# Design review: a minibinder for a CGNR zinc finger protein

An arginine on one of the target's helices marked this binding site, with an aspartate-rich loop just before it in the chain and a largely nonpolar helical face just after. The target was a zinc finger CGNR domain-containing protein from Actinomycetes, and the binder was a 79-residue minibinder that met it with four strands and a loop. Every structure and binding effect described here was computed rather than measured.

Target sequence: MQFRHDNMTGVQLAADLVNLHSGDWSVANVESVLRDHGIRRVEVDGAVATALRRWSARLRTVFVASTVTERCQAVNALLVDGAGSVYLTTHDNFGPHLHFAPDDDDLVGRVMAVTAGGLAIFTVEAEGSRLGACSRRGCPLVFVDTSRTGRRAYCSARCGNTDAVQRHRARTAP

Starting binder sequence: MPDVRVSEQIVRTASGREFNVFIIMVRESDDTVRLVYFLPDGGLRLRFEVPIDPDTDEPDPEAVQRATDAFAERLERLR

Computed backbone of the complex, before any changes:
Amino acid sequence: MQFRHDNMTGVQLAADLVNLHSGDWSVANVESVLRDHGIRRVEVDGAVATALRRWSARLRTVFVASTVTERCQAVNALLVDGAGSVYLTTHDNFGPHLHFAPDDDDLVGRVMAVTAGGLAIFTVEAEGSRLGACSRRGCPLVFVDTSRTGRRAYCSARCGNTDAVQRHRARTAP
Amino acid sequence: MPDVRVSEQIVRTASGREFNVFIIMVRESDDTVRLVYFLPDGGLRLRFEVPIDPDTDEPDPEAVQRATDAFAERLERLR
């Protein structure tokens, strides 16, 4: 299965933000993740980091979804929320015509659009598959499955090996 | 028109630069849809509210074209 580069940036960014949320969330680490993904004009302060932490919790719902229907519902919810709040800028003098929102080129909004949009397109291309949470008990990590088979169950080979050992011990424990 | 849709297109600016542009469309009412245009690298995002054509139940094509042109104009100012 071949994936488009532009789509993969948003999907991989989403996974990395979700995984950062489970780890050491800080202004510096958020900034590093965004820059590593080539996001433009990155200026992260406490408010931006807080908003993106909240958003990352929402992104997680796509990866942990257990059915295609649940994943599609999670993605659609992100698209609605990522489009922003309702703007009450309708001018009665103008009637039904094009309305421009105020300048909204802020970093949080740009990241929300890139991640939600990327997840939406990837979910369609992957037919609702290839997004997952690591199967190892106690591992909070999520992943994007770009393998040929699309049957990845762990965030890494290390977690797969650790899980096999843990399952063996559980079956043989007194 | 579905409640939420994502599409993409190539937008060519006046200077001849080409951008792969993504558009999130969210239906706000029977008569209105919000368009969110964005670049996959997060370089630009603009939001527009456009009317829905009552005959087709799709965003008004002239309003969509004006949104695309406005986004293309902003793309020219990117460094």

Each candidate was made from the best design so far, called the parent, and compared with it. All mutations were in the binder.

## The fourth strand and the loop before it

The first candidate carried R45Q and L46Q. Binder Arg45 had formed salt bridges with target Asp104 and Asp106 and rested against Gly109, Arg110 and Ala113, while binder Leu46 only grazed Asp104. With these mutations applied, binding was predicted to go down. Gln45 kept only the packing against target Arg110, and Gln46 made no lasting contact. The pair probably gave up the arginine's interactions without supplying anything in return.

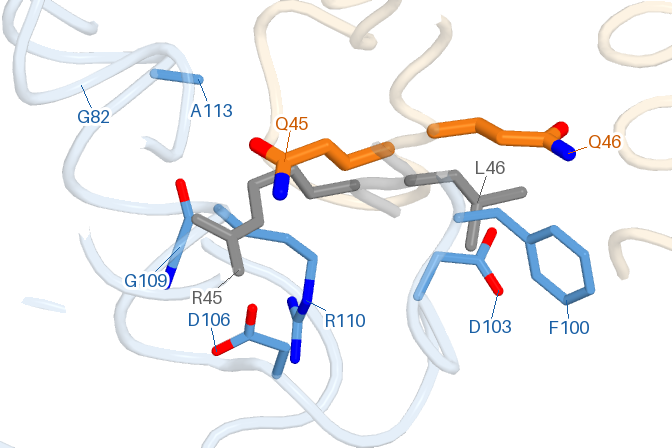
R45Q and L46Q near target Asp106, Arg110 and Ala113, with old side chains in gray, new ones in orange and target residues in blue. These views use one predicted model apiece and draw its polar contacts as dashes; the description keeps to bonds found in a majority of the models.

Next came D41V, G43S and P51T. Binder Asp41 had held target Arg40 through a backbone hydrogen bond and a salt bridge, Gly43 had bonded through its backbone to target Arg41, and Pro51 had touched target Pro96. Once the changes were made, the binder was expected to bind far worse. Ser43 kept its bond and pressed against Arg40, but Val41 and Thr51 only skimmed the target. Loss of the backbone pairing with Arg40 was a plausible cause, though it was not isolated.

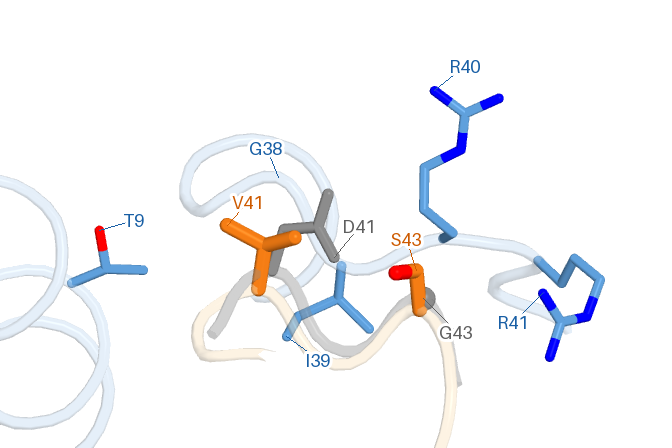
D41V and G43S beside target Ile39, Arg40 and Arg41.

## The middle strands

F22M and R34M replaced a binder phenylalanine lying against target Asp6 and Ile121 and an arginine hydrogen-bonded to the backbone of target Ala83 and Ser85. Given both methionines, the binder was predicted to bind better, and it became the parent. Met22 settled on target Gly117, while Met34 found no regular partner. A flexible side chain may have suited the shallow surface over that glycine, but the contacts did not clearly explain the gain or assign it to either mutation.

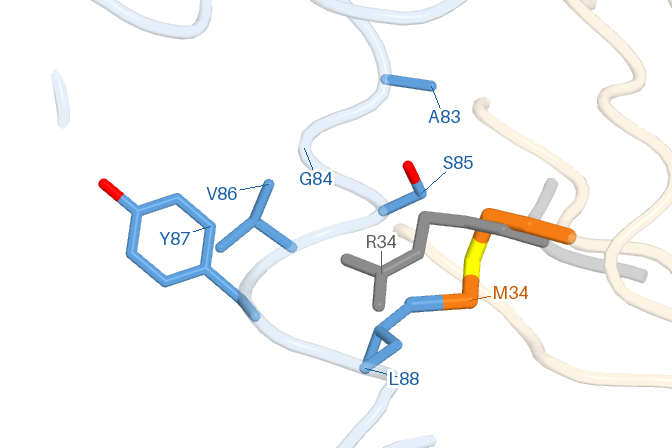
R34M near target Ala83, Gly84 and Ser85.

## Around the target's Arg110 helix

E8I, G43A and R45L were tried together. In this parent, binder Glu8 had no stable contact, Gly43 bonded to target Arg41, and Arg45 paired with target Asp103 and Asp106 while lying along the helix. Computed affinity decreased relative to the parent. Ile8 reached target Ile121, Ala43 added contact with target Arg40, and Leu45 touched only target Arg110. The lost salt bridges may have mattered, or the loop may have needed the backbone freedom of glycine.

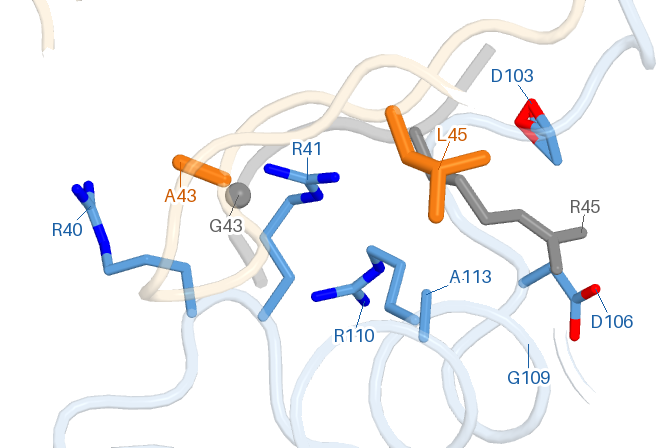
R45L and G43A with target Arg40, Arg41, Asp103 and Arg110.

Another candidate combined P40K, R45N and E49H. Binder Pro40 had rested on target Asp6, Arg45 had linked the target's acidic loop and helix, and Glu49 had brushed target His99. This variant was predicted to bind far less tightly than the parent. It could not be placed reliably on the target, so its contacts were unknown. Removing the proline may have loosened the binder's loop, and asparagine lacked the arginine's reach and charge.

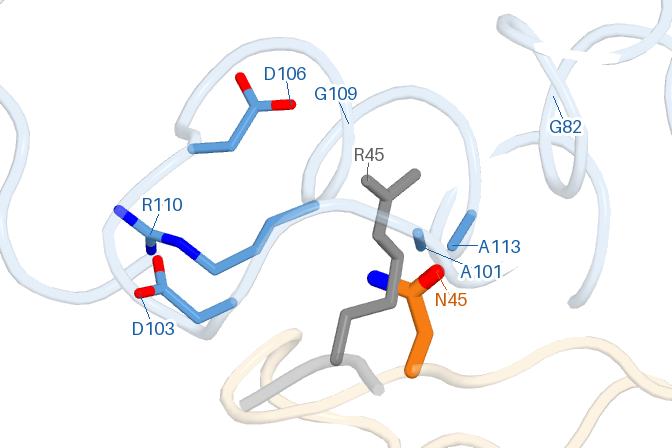
R45N near target Asp103, Asp106 and Arg110.

## The sheet face and its edges

I24R and L39F changed binder Ile24, which had sat against target Leu79, and Leu39, which had lightly touched target Val114. For modelled binding, the pair was severely detrimental. No dependable bound arrangement emerged. A charged arginine facing a leucine would probably have been costly to strip of water, although the bulkier phenylalanine could also have disturbed the loop.

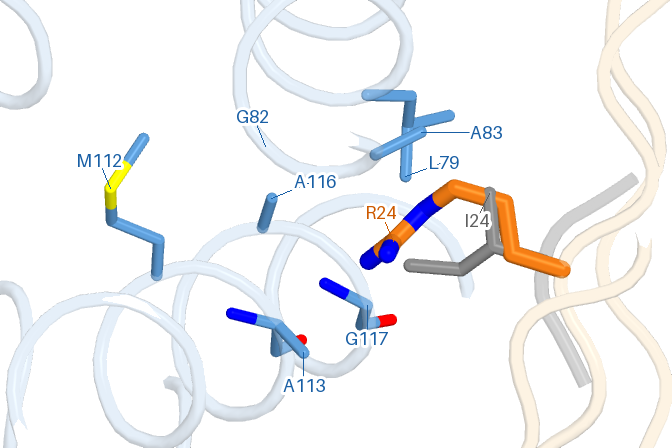
I24R laid onto the parent's pose, near target Leu79, Ala83 and Ala113.

E8I and L46R altered two binder residues that had no sustained contact in the parent. With both applied, binding was predicted to stay about flat, and the parent was kept. Ile8 only grazed target Ile121, as Arg46 did target Asp104, while binder Arg45 lost its salt bridge to target Asp106. The new contacts were apparently too marginal to yield a net gain.

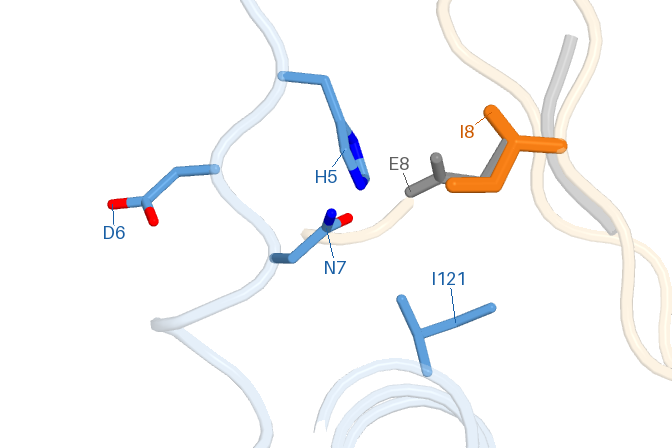
E8I beside target Asp6, Asn7 and Ile121.

F38Y, L39A and R74E followed. Binder Phe38 had covered target Ala113 and Val114, Leu39 had just reached Val114, and Arg74, on the binder's helix, had no steady partner. After these changes, the binder was expected to bind far worse. Its position on the target became uncertain. One possible reason was that tyrosine brought a hydroxyl to a nonpolar patch offering it little hydrogen bonding, but the other mutations could have contributed.

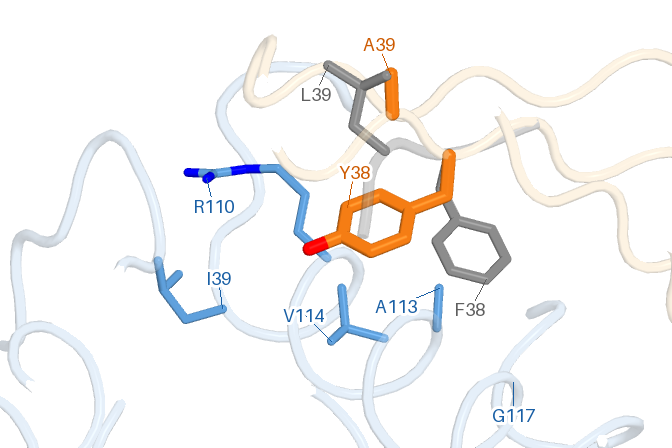
F38Y and L39A laid onto the parent's pose, near target Ile39, Ala113 and Val114.

E8Q and R47W replaced the binder's unengaged Glu8 and its Arg47, which had hydrogen-bonded to the backbone of target Ala83. Given this pair, the binder was predicted to bind worse. Gln8 bonded to target Asn7 and Trp47 lay against target Phe100 and Ala101, but the Ala83 bond disappeared and binder Val6 lost touch with target Leu79. Accommodating the large ring may have shifted the sheet enough to outweigh the added contacts.

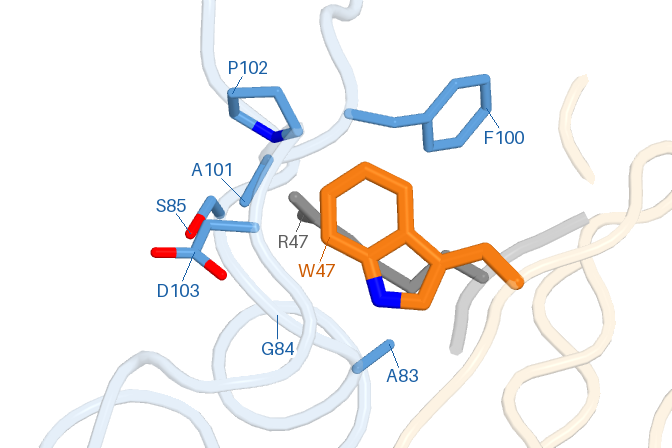
R47W near target Ala83, Phe100 and Ala101.

## The target's acidic loop and the outer strands

R45L and L46R were then combined. Binder Arg45 had bridged to target Asp103 and Asp106 and lain against Gly109, Arg110 and Ala113, whereas binder Leu46 had no consistent contact. Predicted affinity increased over the parent, and both mutations were carried forward. Leu45 rested on target Arg110 and made a backbone hydrogen bond to Asp105, while binder Arg46 lay against target Asp104 and formed a salt bridge with Asp105.

Each mutation had appeared earlier, in other company, without a gain. Together they moved the positive charge one position along, which may have let leucine cover the nonpolar stem of Arg110 while an arginine still served the acidic loop.

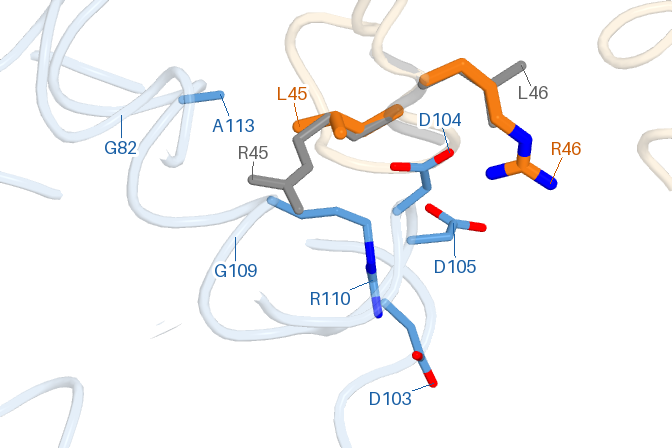
R45L and L46R with target Asp104, Asp105 and Arg110.

V4W and R47N were made on this new parent. Binder Val4 had nestled against target Asn76 and Leu79, and Arg47 had engaged both the backbone of target Ala83 and the charge of Asp104. The variant was computed to bind far less tightly than the parent, with no trustworthy pose. Tryptophan may have been too large for the valine's place, and asparagine was probably too short to replace the arginine.

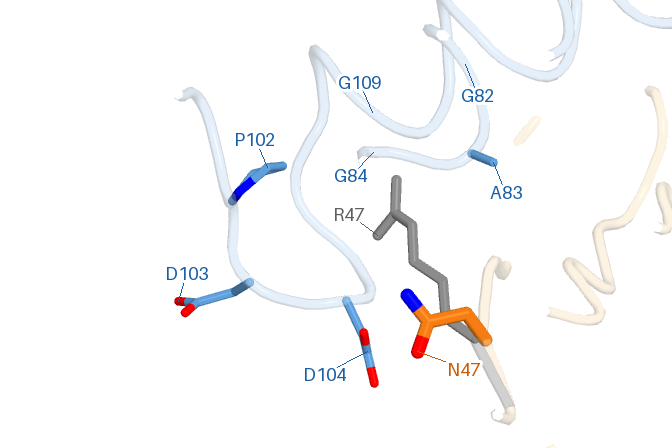
R47N laid onto the parent's pose, near target Ala83, Pro102 and Asp104.

D41N and R46Q each removed a charge. Binder Asp41 had lain against target Arg40, paired backbone to backbone, and Arg46 had contacted target Asp104 and Asp105. For predicted binding, the combination was roughly neutral, and the parent stayed. Asn41 preserved the Arg40 contacts. Gln46 disengaged, but binder Arg74 picked up a salt bridge to Asp105, which may have compensated. The backbone pairing at position 41 did not appear to need an acidic side chain.

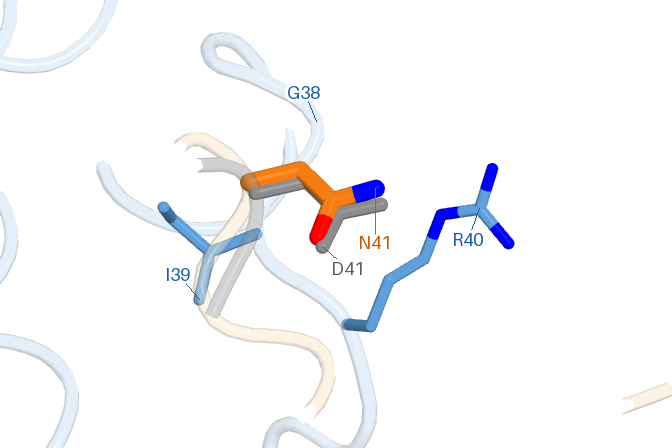
D41N beside target Gly38, Ile39 and Arg40.

L45Y and R47H changed the binder leucine that sat on target Arg110 and the arginine that held target Ala83 and Asp104. With these applied, binding was predicted to go down sharply. The modelled complex was too uncertain to supply contacts. Tyrosine may have crowded the helix, while histidine, shorter than arginine and mostly uncharged, was unlikely to keep the salt bridge.

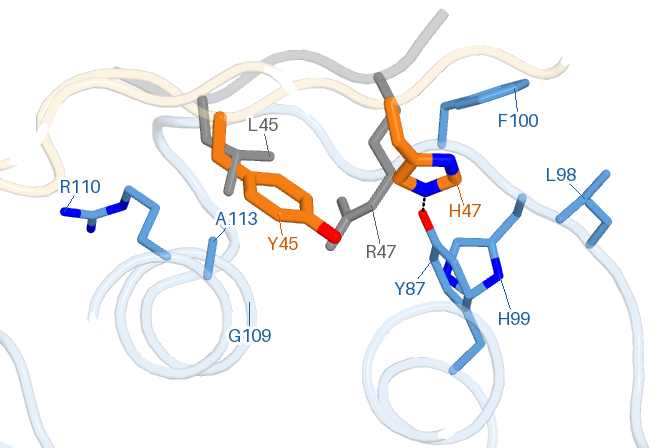
L45Y and R47H with target Leu98, Phe100, Arg110 and Ala113.

V6W and R47W put a tryptophan on each outer strand. Binder Val6 had fitted among target Leu79, Ala120 and Ile121, and Arg47 had spanned target Ala83 and Asp104. Once both were made, the binder was expected to bind far worse, and no credible placement was found. R47W had already featured in a weaker candidate, and overfilling the space around Val6 may have added to the harm.

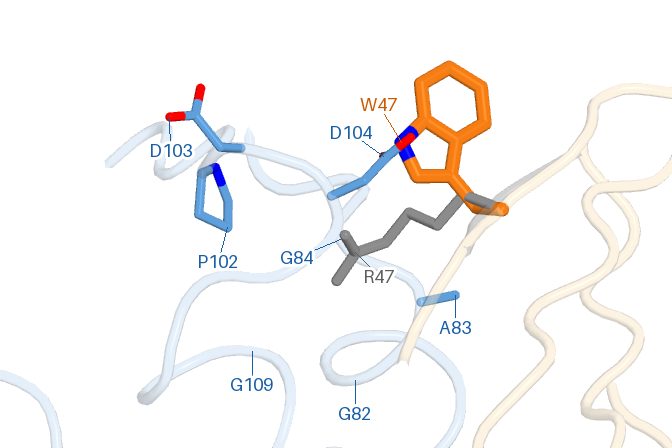
R47W laid onto the parent's pose, near target Ala83, Pro102 and Asp104.

## The binder's loop and neighbouring strands

N20V, M22A and G43S came together. Binder Asn20 had brushed target Asp6, Met22 had covered target Gly117, and Gly43 had bonded to target Arg41. Given all three, the binder was predicted to bind much worse, and its pose was unresolved. Alanine may have left a gap over Gly117, and serine may have strained the loop.

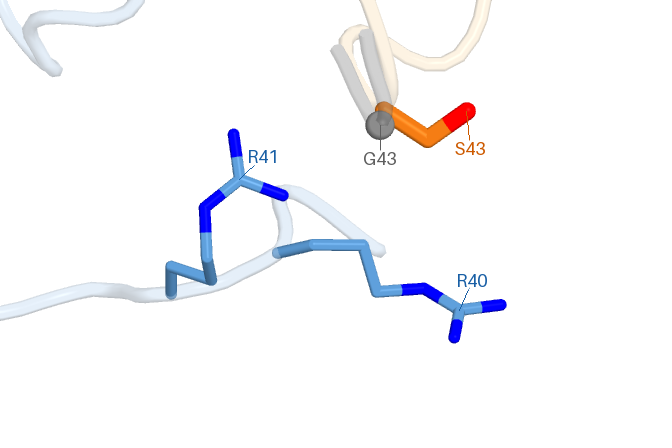
G43S beside target Arg40 and Arg41.

M34A and L45D replaced binder Met34, in slight contact with target Ala83, and Leu45, which had touched target Asp105 and Arg110. Computed affinity decreased steeply with the parent as reference. There was no reliable structure to inspect, but an aspartate so near target Asp104, Asp105 and Asp106 would probably have been repelled, besides giving up the leucine's packing.

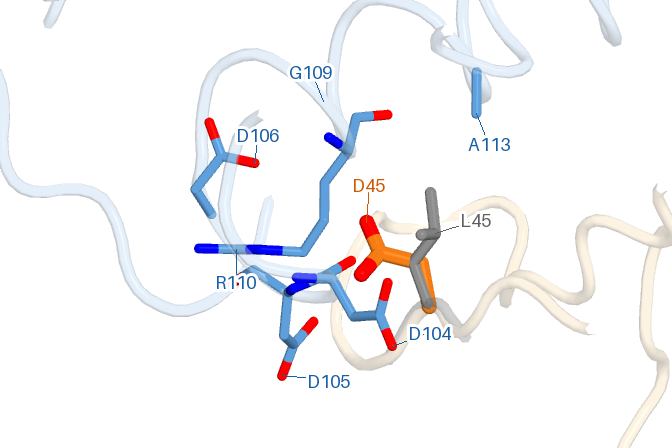
L45D laid onto the parent's pose, near target Asp104, Asp105, Asp106 and Arg110.

G43A and L45F enlarged the binder glycine bonded to target Arg41 and the leucine resting on target Arg110. This variant was predicted to bind much less tightly than the parent, without a well-defined pose. Both aromatic replacements at position 45 had now accompanied large losses, and every replacement of Gly43 had accompanied a loss, so either crowding or loop strain could have been responsible.

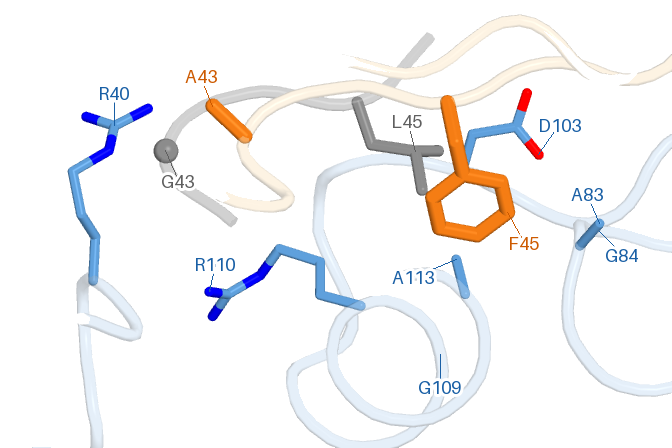
L45F and G43A with target Arg40, Gly109, Arg110 and Ala113.

E28V, D41N and E49L removed three acidic side chains from the binder. Glu28 and Glu49 had made no persistent contact, while Asp41 had paired with the backbone of target Arg40. For predicted binding, the set was beneficial, and it was kept. Leu49 packed among target Val86, Leu98 and Phe100, Asn41 retained the backbone bond, and Val28 remained unengaged. Elsewhere, binder Val4 gained contact with target Val80 as binder Val26 lost it. The leucine's new nonpolar contacts were the likeliest reason for the gain, though shedding negative charge near an acidic site may also have helped.

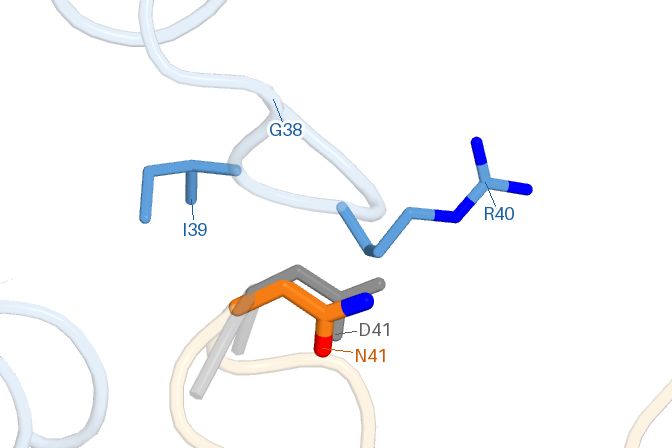
D41N near target Gly38, Ile39 and Arg40.

## The whole interface

That candidate was the best overall, with a confidently modelled interface and far better predicted binding than the start. It carried F22M, E28V, R34M, D41N, R45L, L46R and E49L.

Final binder sequence: MPDVRVSEQIVRTASGREFNVMIIMVRVSDDTVMLVYFLPNGGLLRRFLVPIDPDTDEPDPEAVQRATDAFAERLERLR

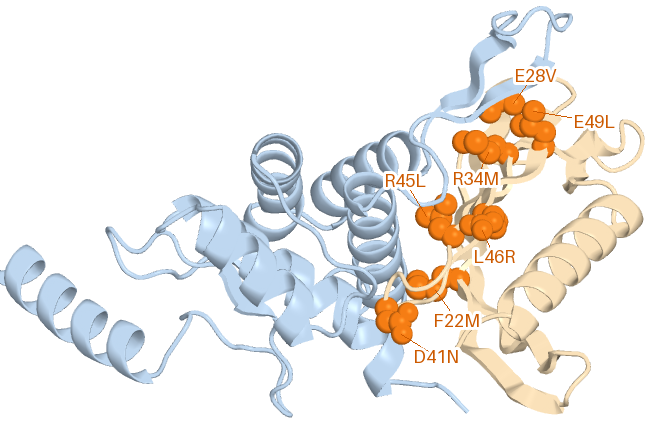
The whole final complex, with the target in pale blue, the binder in pale orange and side chains that differ from the start as orange spheres.

The predictions favored a closely fitted nonpolar sheet face, although no mutation was tested alone. Binder Val4, Val6 and Ile24 gathered around target Leu79, Met22 covered target Gly117 and Ile121, and Phe38 lay on target Ala113 and Val114. Binder Met34 and Val36 met target Ala83, and Leu49 extended the surface to target Val86, Leu98 and Phe100.

At the polar edge, they favored a binder loop that kept Pro40, Gly42 and Gly43, with asparagine or aspartate at 41, offering backbone hydrogen bonds to target Arg40, Arg41 and Arg110. Leucine at binder position 45 did best alongside Arg46 and Arg47, which faced target Asp105 and Asp104 respectively, and Arg46 appeared the more replaceable of the two. The predictions went against candidates with tryptophan at binder position 4 or 6, alanine at 22, arginine at 24, tyrosine at 38, an aromatic or acidic residue at 45, or any of the tested replacements for Gly43 or Arg47.